Q: How does the starting nanobody sit on its target, a head-tail joining protein from an unclassified Sphingobium?

The target, possibly one domain of that protein, is: MRPDEEAALADIRAAFSETVIYTGAGLASKPIPAVRMEDGAPAFQGAGSTLRKITFEIAQADLPSEPRKGDLLVSDGVECKVIDRTRRDDVAAWWLVVQA

The starting binder is: QVQLQESGGGLVQAGGSLRLSCAASAALSDLEFIGWYRQAPGKERAAAAAALGDGMTLAADSVKGRFTISRDNAKNTVYLQMNSLKPEDTAVYYCAALLDLLSGEFYWGQGTQVTVSS

Here is the predicted structure of the unmutated complex.
């Protein structure tokens, strides 16, 4: 990855990052930076509890090994479970879909 | 090279709403990132909300649930719908875009003033 690409990625991550507490991928309840992303339309909420799906971007450098389904992520005090993962080598990150 | 033009700022009372527009000189589908930053008096510029090229959206914690970003690809325009405005939202709002990661350059608009009175 070229230095100017690294700088642009760092600027975006710094601008939108939050601290999450991650368990999995070699971490035990460790605070790491993550970027919360949502789809363009909110998930339906109604009787019967359709939960909103949220995606977190986590830099590959912040995870000692690959994340897996079932890993835990706490954001704003809400414990979420990783239900899907996508490797994004173009931005040196993992995109993790979570469910509360 | 991408030019960005913001509009829609103004004076509004607390609890009110405003919609900001950012017209881009390039197709929105060509942008990796386009979004809104804001700078309050005496503060550093901070992110508010953004859209990625694949349609995913980002929001800072301070505006989550109150600000919504949307796109009109036919007009090469992104919108920031700002609801439940607070005096703390008073700032100059800047549109910013990243064409692609290879360039590494952000393009910035001139800014539009939003003032929220008590």
């Amino acid at each position: 990855m070229r230095p100017d690409e690294e700088a642009a990625l760092a600027d975006i991550r710094a601008a939108f990052s939050e601290t999450v507490i991650y368990t999995g991928a070699g971490l035990a309840s460790k605070p790491i930076p993550a970027v919360r992303m949502e789809d363009g339309a909110p998930a339906f909420q109604g009787a019967g509890s359709t939960l909103r799906k949220i995606t977190f971007e986590i830099a590959q450098a912040d995870l000692p090994s690959e994340p897996r389904k079932g890993d835990l992520l706490v954001s704003d005090g809400v414990e979420c479970k990783v239900i899907d993962r996508t490797r994004r080598d173009d931005v040196a990150a993992w995109w993790l879909v979570v469910q509360a | 090279q991408v030019q960005l033009q913001e509009s829609g700022g103004g004076l509004v009372q607390a609890g009110g709403s405003l919609r900001l527009s950012c017209a881009a000189s390039a197709a929105l589908s060509d942008l990796e990132f386009i979004g809104w930053y804001r700078q309050a008096p005496g503060k550093e510029r901070a992110a508010a909300a953004a859209a990625l090229g694949d349609g995913m959206t980002l929001a800072a914690d301070s505006v989550k649930g109150r600000f919504t970003i949307s796109r009109d690809n036919a007009k090469n325009t992104v919108y920031l719908q700002m609801n439940s405005l607070k005096p703390e939202d008073t700032a100059v709002y800047y549109c910013a875009a990243l064409l692609d990661l290879l360039s590494g350059e952000f393009y910035w608009g001139q800014g539009t003033q939003v003032t929220v009175s008590s």

A: All structures and outcomes here are computed predictions, not laboratory measurements. Numbering runs sequentially along each chain, without an antibody scheme.

Binder Phe33, Ala47, Ala50 and Leu58 gather around Phe16 in a target helix. In CDR2, Thr57 pairs backbone to backbone with target strand residue Glu38, and Leu52 rests on target Trp95. CDR3 reaches the target's N-terminal stretch, with Leu101 against target Glu5 and Leu9.

Q: What does p.Ala59Val do to the binder?

A: It is predicted to be neutral. Alanine and valine at this CDR2 position both only graze target Phe16, so the extra methyl groups seem to find little to cover. The starting design stays.

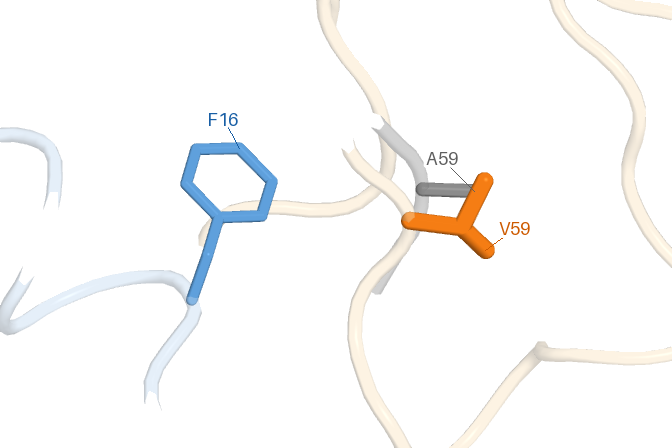
The p.Ala59Val edit beside target Phe16, with the old side chain gray, the new one orange and target residues blue. In every panel, a dashed line is a polar contact in that particular model; some don't hold up in repeat predictions, and the text doesn't count them.

Q: And p.Leu102Asn, in CDR3?

A: The predicted effect is again neutral, and the edit is not kept. Either side chain merely brushes target Arg2, Asp4 and Glu5, which may be why trading a hydrocarbon for an amide matters little in this pose.

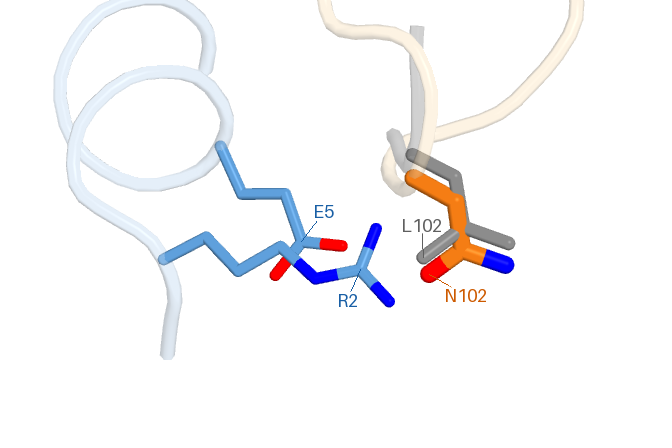
The p.Leu102Asn edit near target Arg2 and Glu5.

Q: What about p.Phe33Leu + p.Leu52Tyr?

A: This variant is expected to be a weaker binder than the start. Phe33, in CDR1, normally covers target Ile12 and Phe16, while binder Leu52 meets target Trp95. The variant cannot be placed reliably. Losing a ring at one hydrophobic contact or adding one at the other could spoil the fit, but the effects cannot be separated.

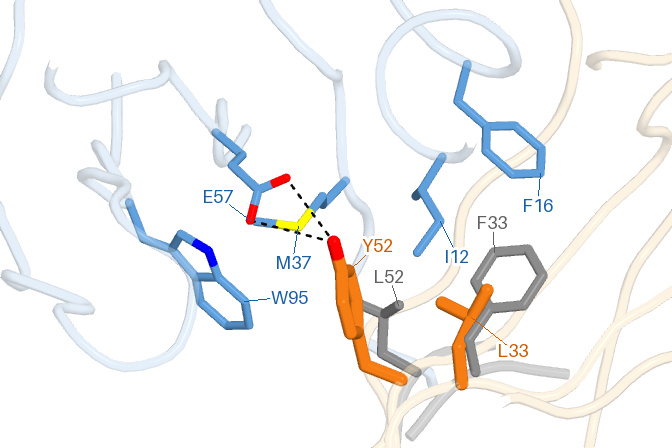
The p.Phe33Leu + p.Leu52Tyr edits with target Ile12, Phe16 and Trp95.

Q: How does p.Met56Lys + p.Gly104Lys fare?

A: It is predicted to boost binding greatly and becomes the best design so far. In CDR2, Met56 lies against target Met37 and Glu38. Lysine keeps the Met37 contact and adds a salt bridge to target Asp39, a natural role for a long chain with a positive tip. Binder Leu52 and Leu58 also gain contact with target Arg13.

In CDR3, Gly104 skims target Ala8, whereas Lys104 has no settled partner. The salt bridge is thus a plausible explanation, though neither edit is tested alone.

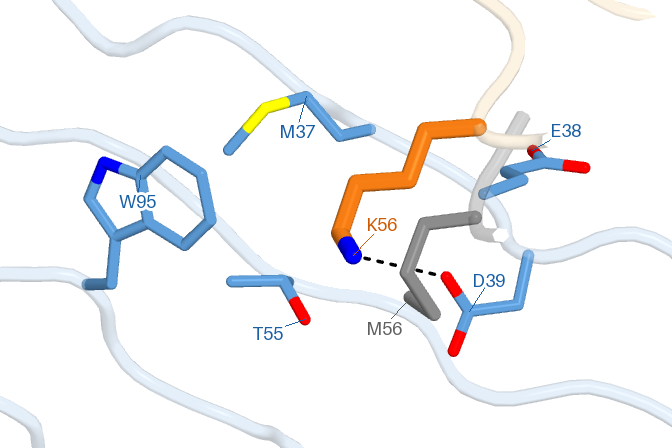
The p.Met56Lys edit with target Met37, Glu38 and Asp39.

Q: With both lysines carried forward, what does p.Leu101Trp do?

A: Its predicted effect is strongly negative. Leu101 in CDR3 now nestles against target Met1, Glu5 and Leu9, and with tryptophan no dependable pose emerges. The broad indole ring may be too large for this spot along the helix.

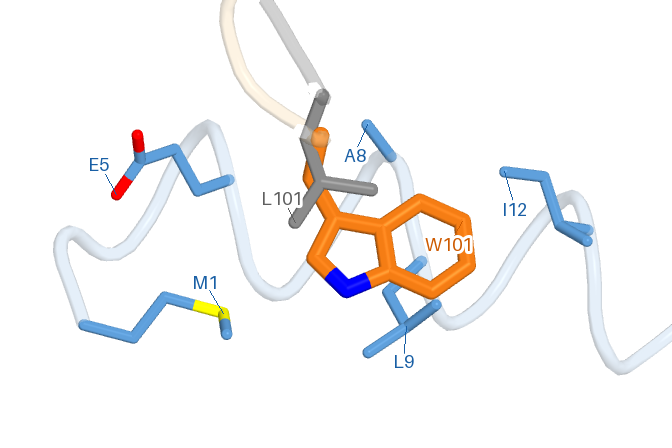
The p.Leu101Trp variant laid onto the earlier pose, near target Met1, Glu5 and Leu9.

Q: And p.Leu58Ala + p.Leu98Ser + p.Lys104Gly?

A: That variant is much less likely to bind, by the model, and its placement is uncertain. Binder Leu58 spans target Arg13, Phe16 and Met37, while in CDR3 Leu98 hardly reaches target Ile12 and Lys104 holds no lasting contact. Shrinking both leucines plausibly removes useful hydrophobic surface, but no single edit can be blamed.

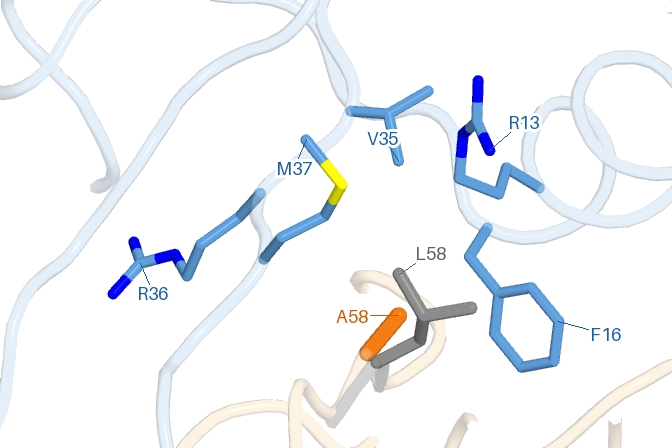
The p.Leu58Ala edit laid onto the earlier pose, with target Arg13, Phe16 and Met37.

Q: What happens with p.Lys56Gly + p.Leu102Arg + p.Lys104Gly?

A: The combination is predicted to be highly deleterious. No trustworthy pose results, so the reasons are inferred from the old contacts. Glycine cannot reproduce binder Lys56's packing against target Met37 or its salt bridge to target Asp39. Arginine also replaces a leucine that now leans on target Asp4 and Glu5, and those nearby acids do not rescue the variant.

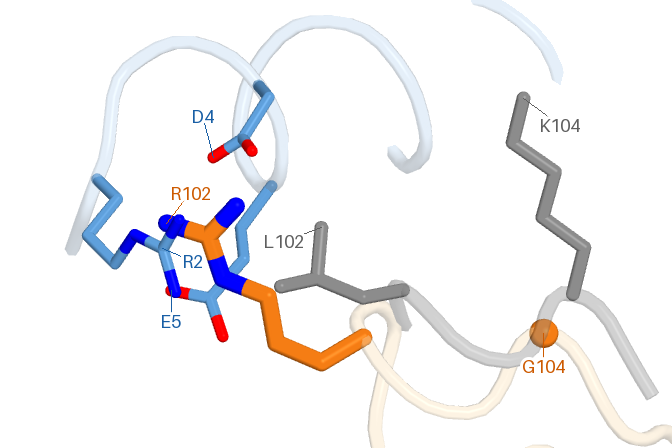
The p.Leu102Arg + p.Lys104Gly edits laid onto the earlier pose, near target Arg2, Asp4 and Glu5.

Q: What about p.Leu102Tyr alone?

A: It is predicted to diminish binding sharply. Leucine contacts target Asp4 and Glu5, while tyrosine retains only Glu5, and framework Asp61 loses contact with target Glu18. Since asparagine is tolerated here in the starting design, the ring's bulk may be the difficulty, but the contacts do not fully explain so large a drop.

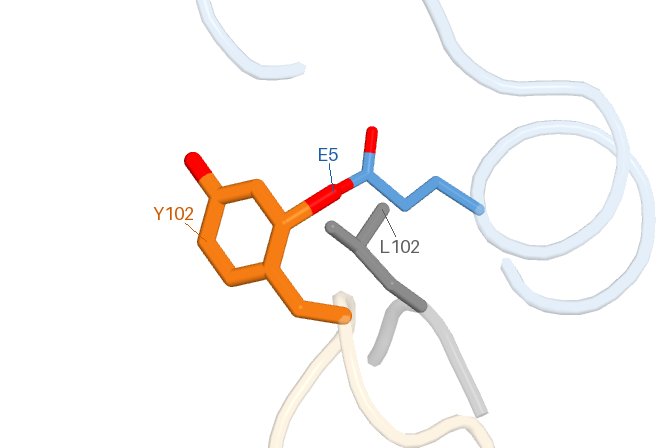
The p.Leu102Tyr edit beside target Glu5, with the old binder laid onto the new pose.

Q: And p.Leu101Ser?

A: A far weaker binder is expected. The leucine's contacts with target Met1, Glu5 and Leu9 disappear, and the small, polar serine finds no stable replacement. Binder Leu52 and Leu58 also leave target Arg13. Together with the tryptophan result, this suggests that position 101 suits a medium-sized hydrophobic side chain.

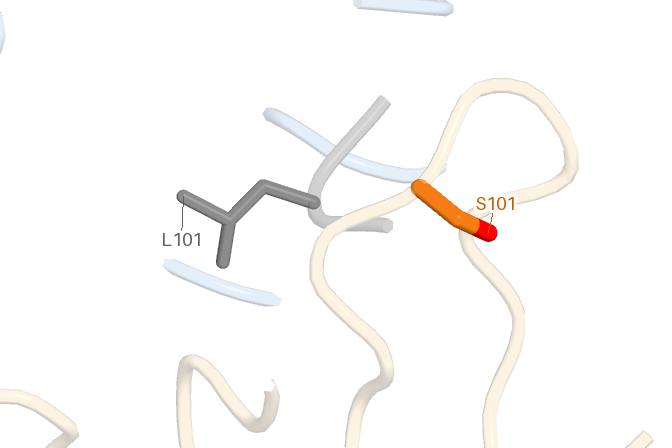
The p.Leu101Ser edit, with the old binder laid onto the new pose and no target residue close enough to draw.

Q: How does p.Leu58Met + p.Leu101Ile compare with the best design so far?

A: The predicted effect is negative, so the pair is dropped. Binder Met58 keeps target Phe16 and Met37 but exchanges Arg13 for Val35. Binder Ile101 meets target Ile12 instead of Met1, Glu5 and Leu9, and framework Lys64 loses its packing against target Asp76. Even conservative edits can redistribute contacts across an interface.

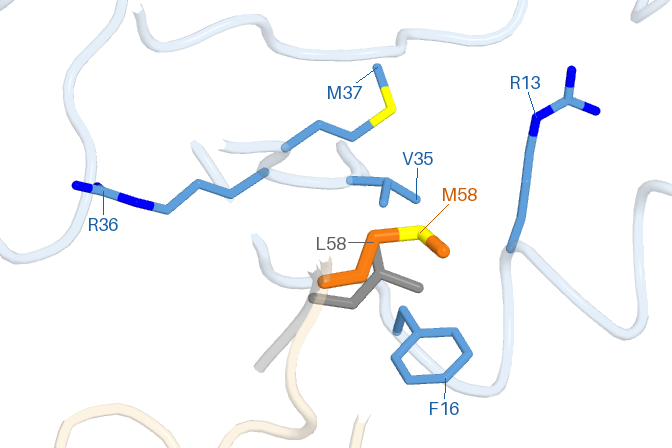
The p.Leu58Met edit among target Arg13, Phe16, Val35 and Met37.

Q: What of p.Gly55Arg + p.Leu58Phe + p.Ala59Leu, all in CDR2?

A: By the model, this variant is far less likely to bind, and it has no well-defined pose. Binder Gly55 makes a backbone hydrogen bond with target Gly40, Leu58 fits against target Arg13, Phe16 and Met37, and Ala59 grazes that phenylalanine. Enlarging all three may crowd the site or distort the loop, as glycine allows backbone shapes that other residues resist.

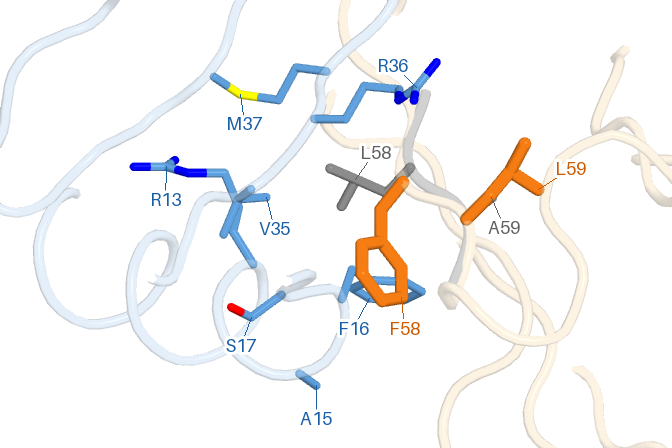
The p.Leu58Phe + p.Ala59Leu edits laid onto the earlier pose, around target Arg13, Phe16 and Met37.

Q: And p.Leu58Met + p.Leu102Arg?

A: This pair is predicted to diminish binding. Methionine again swaps target Arg13 for Val35. Binder Arg102 keeps target Glu5 but leaves Asp4 and lies against Arg2, bringing two positive charges together. Repulsion could contribute, as could lost framework packing against target Glu18 and Asp76.

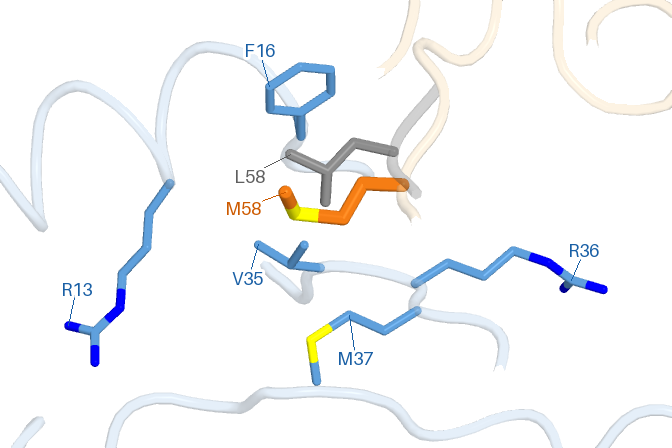
The p.Leu58Met edit in this variant, with target Arg13, Phe16, Val35 and Met37.

Q: What does p.Ala59Val + p.Leu98Lys + p.Leu101Ile give?

A: It is predicted to be beneficial, and all three edits enter the best design so far. Their own contacts explain little. Val59 grazes target Phe16 as alanine does, Lys98 adds a faint touch of target Ala8 to one of Ile12, and Ile101 trades leucine's closer packing for light contact with target Ala8 and Leu9.

Nearby, however, binder Leu102 gains target Leu9 and binder Lys104 gains target Ala7, although packing against target Arg13 and Glu18 is lost. CDR3 as a whole may settle more favorably along the helix.

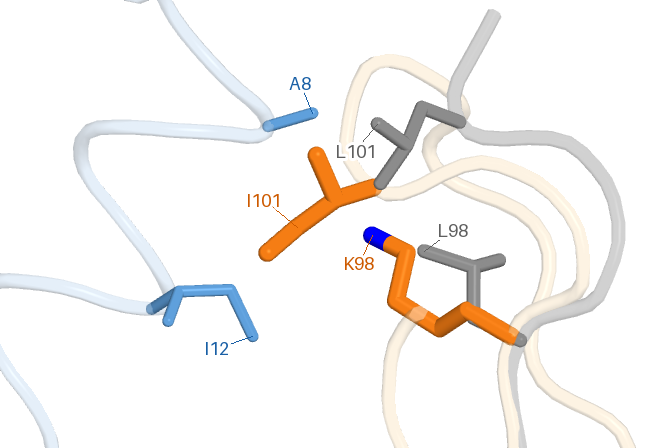
The p.Leu98Lys + p.Leu101Ile edits near target Ala8 and Ile12, with the old binder laid onto the new pose.

Q: On that background, what does p.Leu58Met do alone?

A: Its predicted effect is positive, making this the best design so far. Leucine contacts target Phe16 and Met37, whereas methionine contacts Phe16 and Val35. Its flexible, unbranched chain may fit better between helix and strand. The same edit appears in two earlier losing pairs, so its partners or the different background probably account for those results.

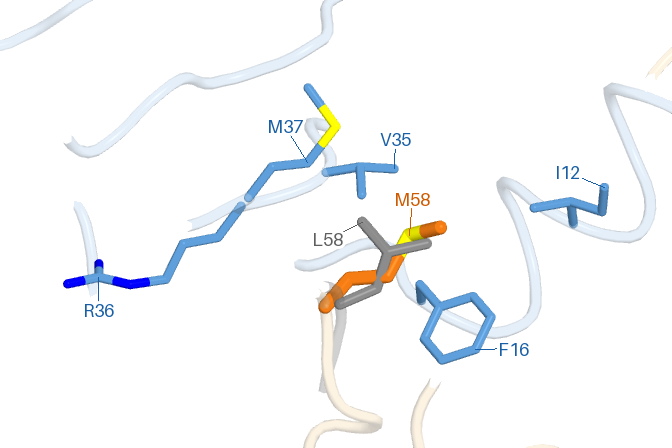
The p.Leu58Met edit with target Ile12, Phe16, Val35 and Met37.

Q: What about p.Phe33Ile + p.Leu52Tyr + p.Asp54Thr?

A: This is expected to be a much weaker binder, with no reliable placement. Binder Phe33 covers target Ile12 and Phe16, and Leu52 rests on target Trp95, which binder Asp54 only skims. Both variants that remove the Phe33 ring and introduce Tyr52 lose ground, suggesting that at least one of those original side chains matters.

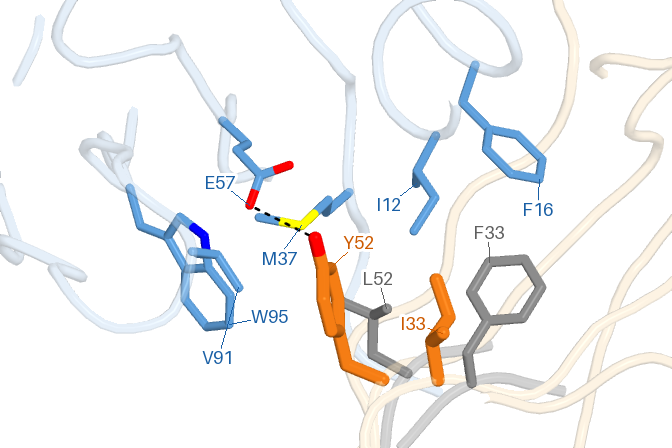
The p.Phe33Ile + p.Leu52Tyr edits with target Ile12, Phe16 and Trp95.

Q: And p.Thr57Ala, in CDR2?

A: It is predicted to be strongly deleterious. The backbone hydrogen bond to target Glu38 survives, so the contacts do not explain the loss. One possibility is that threonine, being beta-branched, favors the extended shape needed for strand pairing more than alanine does.

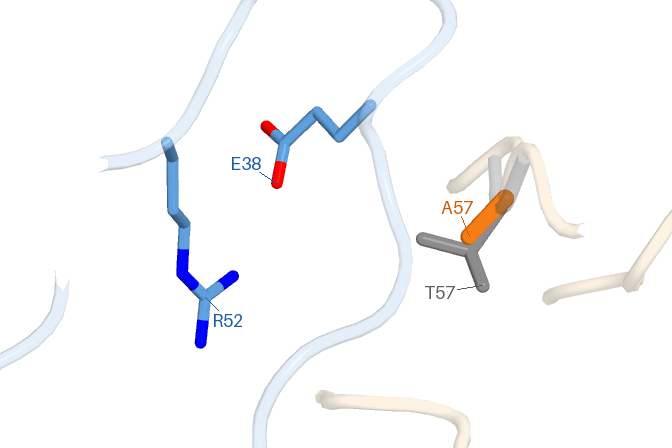
The p.Thr57Ala edit beside target Glu38 and Arg52.

Q: How does p.Met58Ile + p.Val59Phe fare?

A: The predicted effect is neutral, so Met58 and Val59 stay. Binder Ile58 retains target Phe16 and Val35 and adds Met37. Phe59 lies against target Glu38, where valine only brushes target Phe16. Meanwhile binder Leu52 loses target Trp95, so gains and losses may cancel.

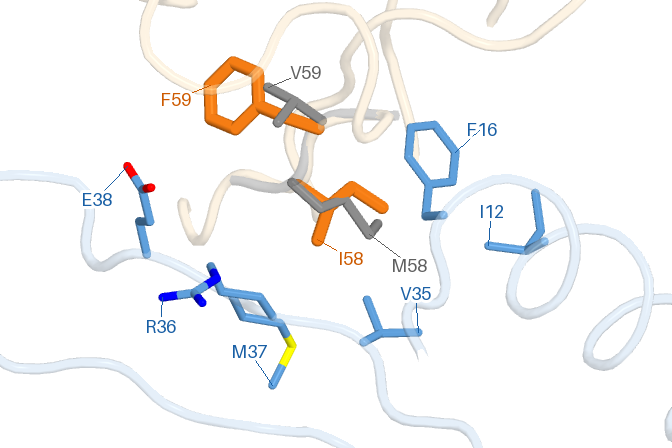
The p.Met58Ile + p.Val59Phe edits with target Phe16, Val35, Met37 and Glu38.

Q: And p.Asp54Arg + p.Ile101Phe + p.Leu102Arg?

A: These edits are predicted to diminish binding greatly, leaving the pose unresolved. In the best design so far, Asp54 skims target Trp95, Ile101 now sits on target Ile12, and Leu102 covers target Glu5 and Leu9. A ring at 101 and arginine at 102 both echo earlier losses, while the charge reversal at 54 is never tested separately.

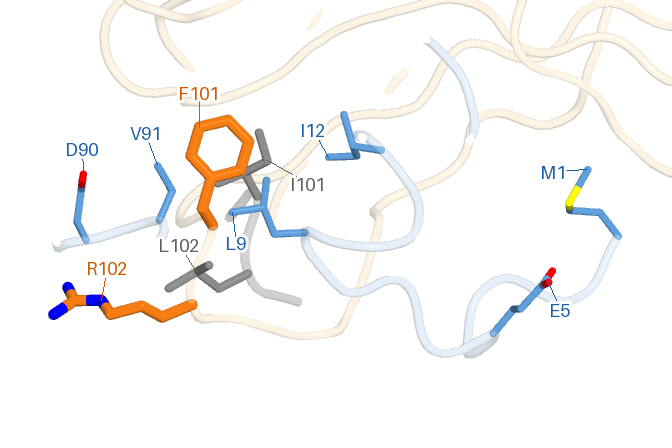
The p.Ile101Phe + p.Leu102Arg edits near target Glu5, Leu9 and Ile12.

Q: Which design is best overall?

A: It carries p.Met56Lys + p.Leu58Met + p.Ala59Val + p.Leu98Lys + p.Leu101Ile + p.Gly104Lys. It is expected to be a far stronger binder than the start, and its interface is modelled with confidence.

Its sequence is: QVQLQESGGGLVQAGGSLRLSCAASAALSDLEFIGWYRQAPGKERAAAAAALGDGKTMVADSVKGRFTISRDNAKNTVYLQMNSLKPEDTAVYYCAAKLDILSKEFYWGQGTQVTVSS

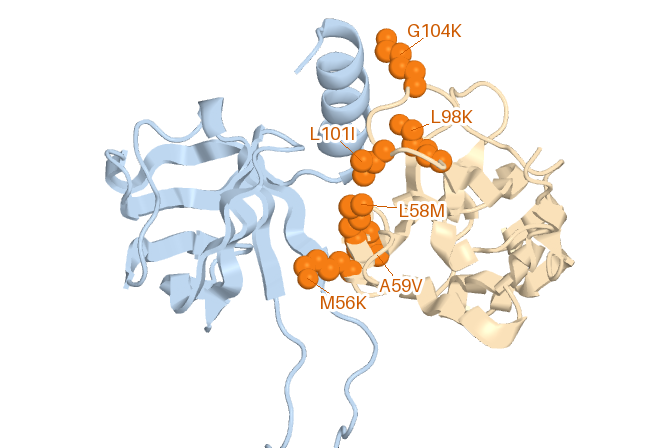
The whole final complex, with the target pale blue, the binder pale orange and side chains that differ from the start as orange spheres.

Q: So what does this target want from a binder?

A: The predictions favor hydrophobic cover around target Phe16, supplied by binder Phe33, Ala47, Ala50 and Met58, with Leu52 on target Trp95. Methionine outdoes leucine at 58 in the final background, and isoleucine is tolerated alongside Phe59. Along the target strand, they favor binder Thr57 pairing with target Glu38 and a lysine at 56 reaching target Asp39. Framework Lys64 adds salt bridges to target Glu18 and Asp76. Against the helix, they favor medium aliphatic side chains, with binder Ile101 on target Ile12 and Leu102 on target Glu5 and Leu9.

The clearest things to avoid in the binder are tryptophan or serine at 101, tyrosine at 102 and alanine at 57. With less certainty, because these edits come in groups, the predictions also disfavor arginine at 102, replacing Phe33 while placing tyrosine at 52, stripping the side chains at 56 or 58, and enlarging 55, 58 and 59 together.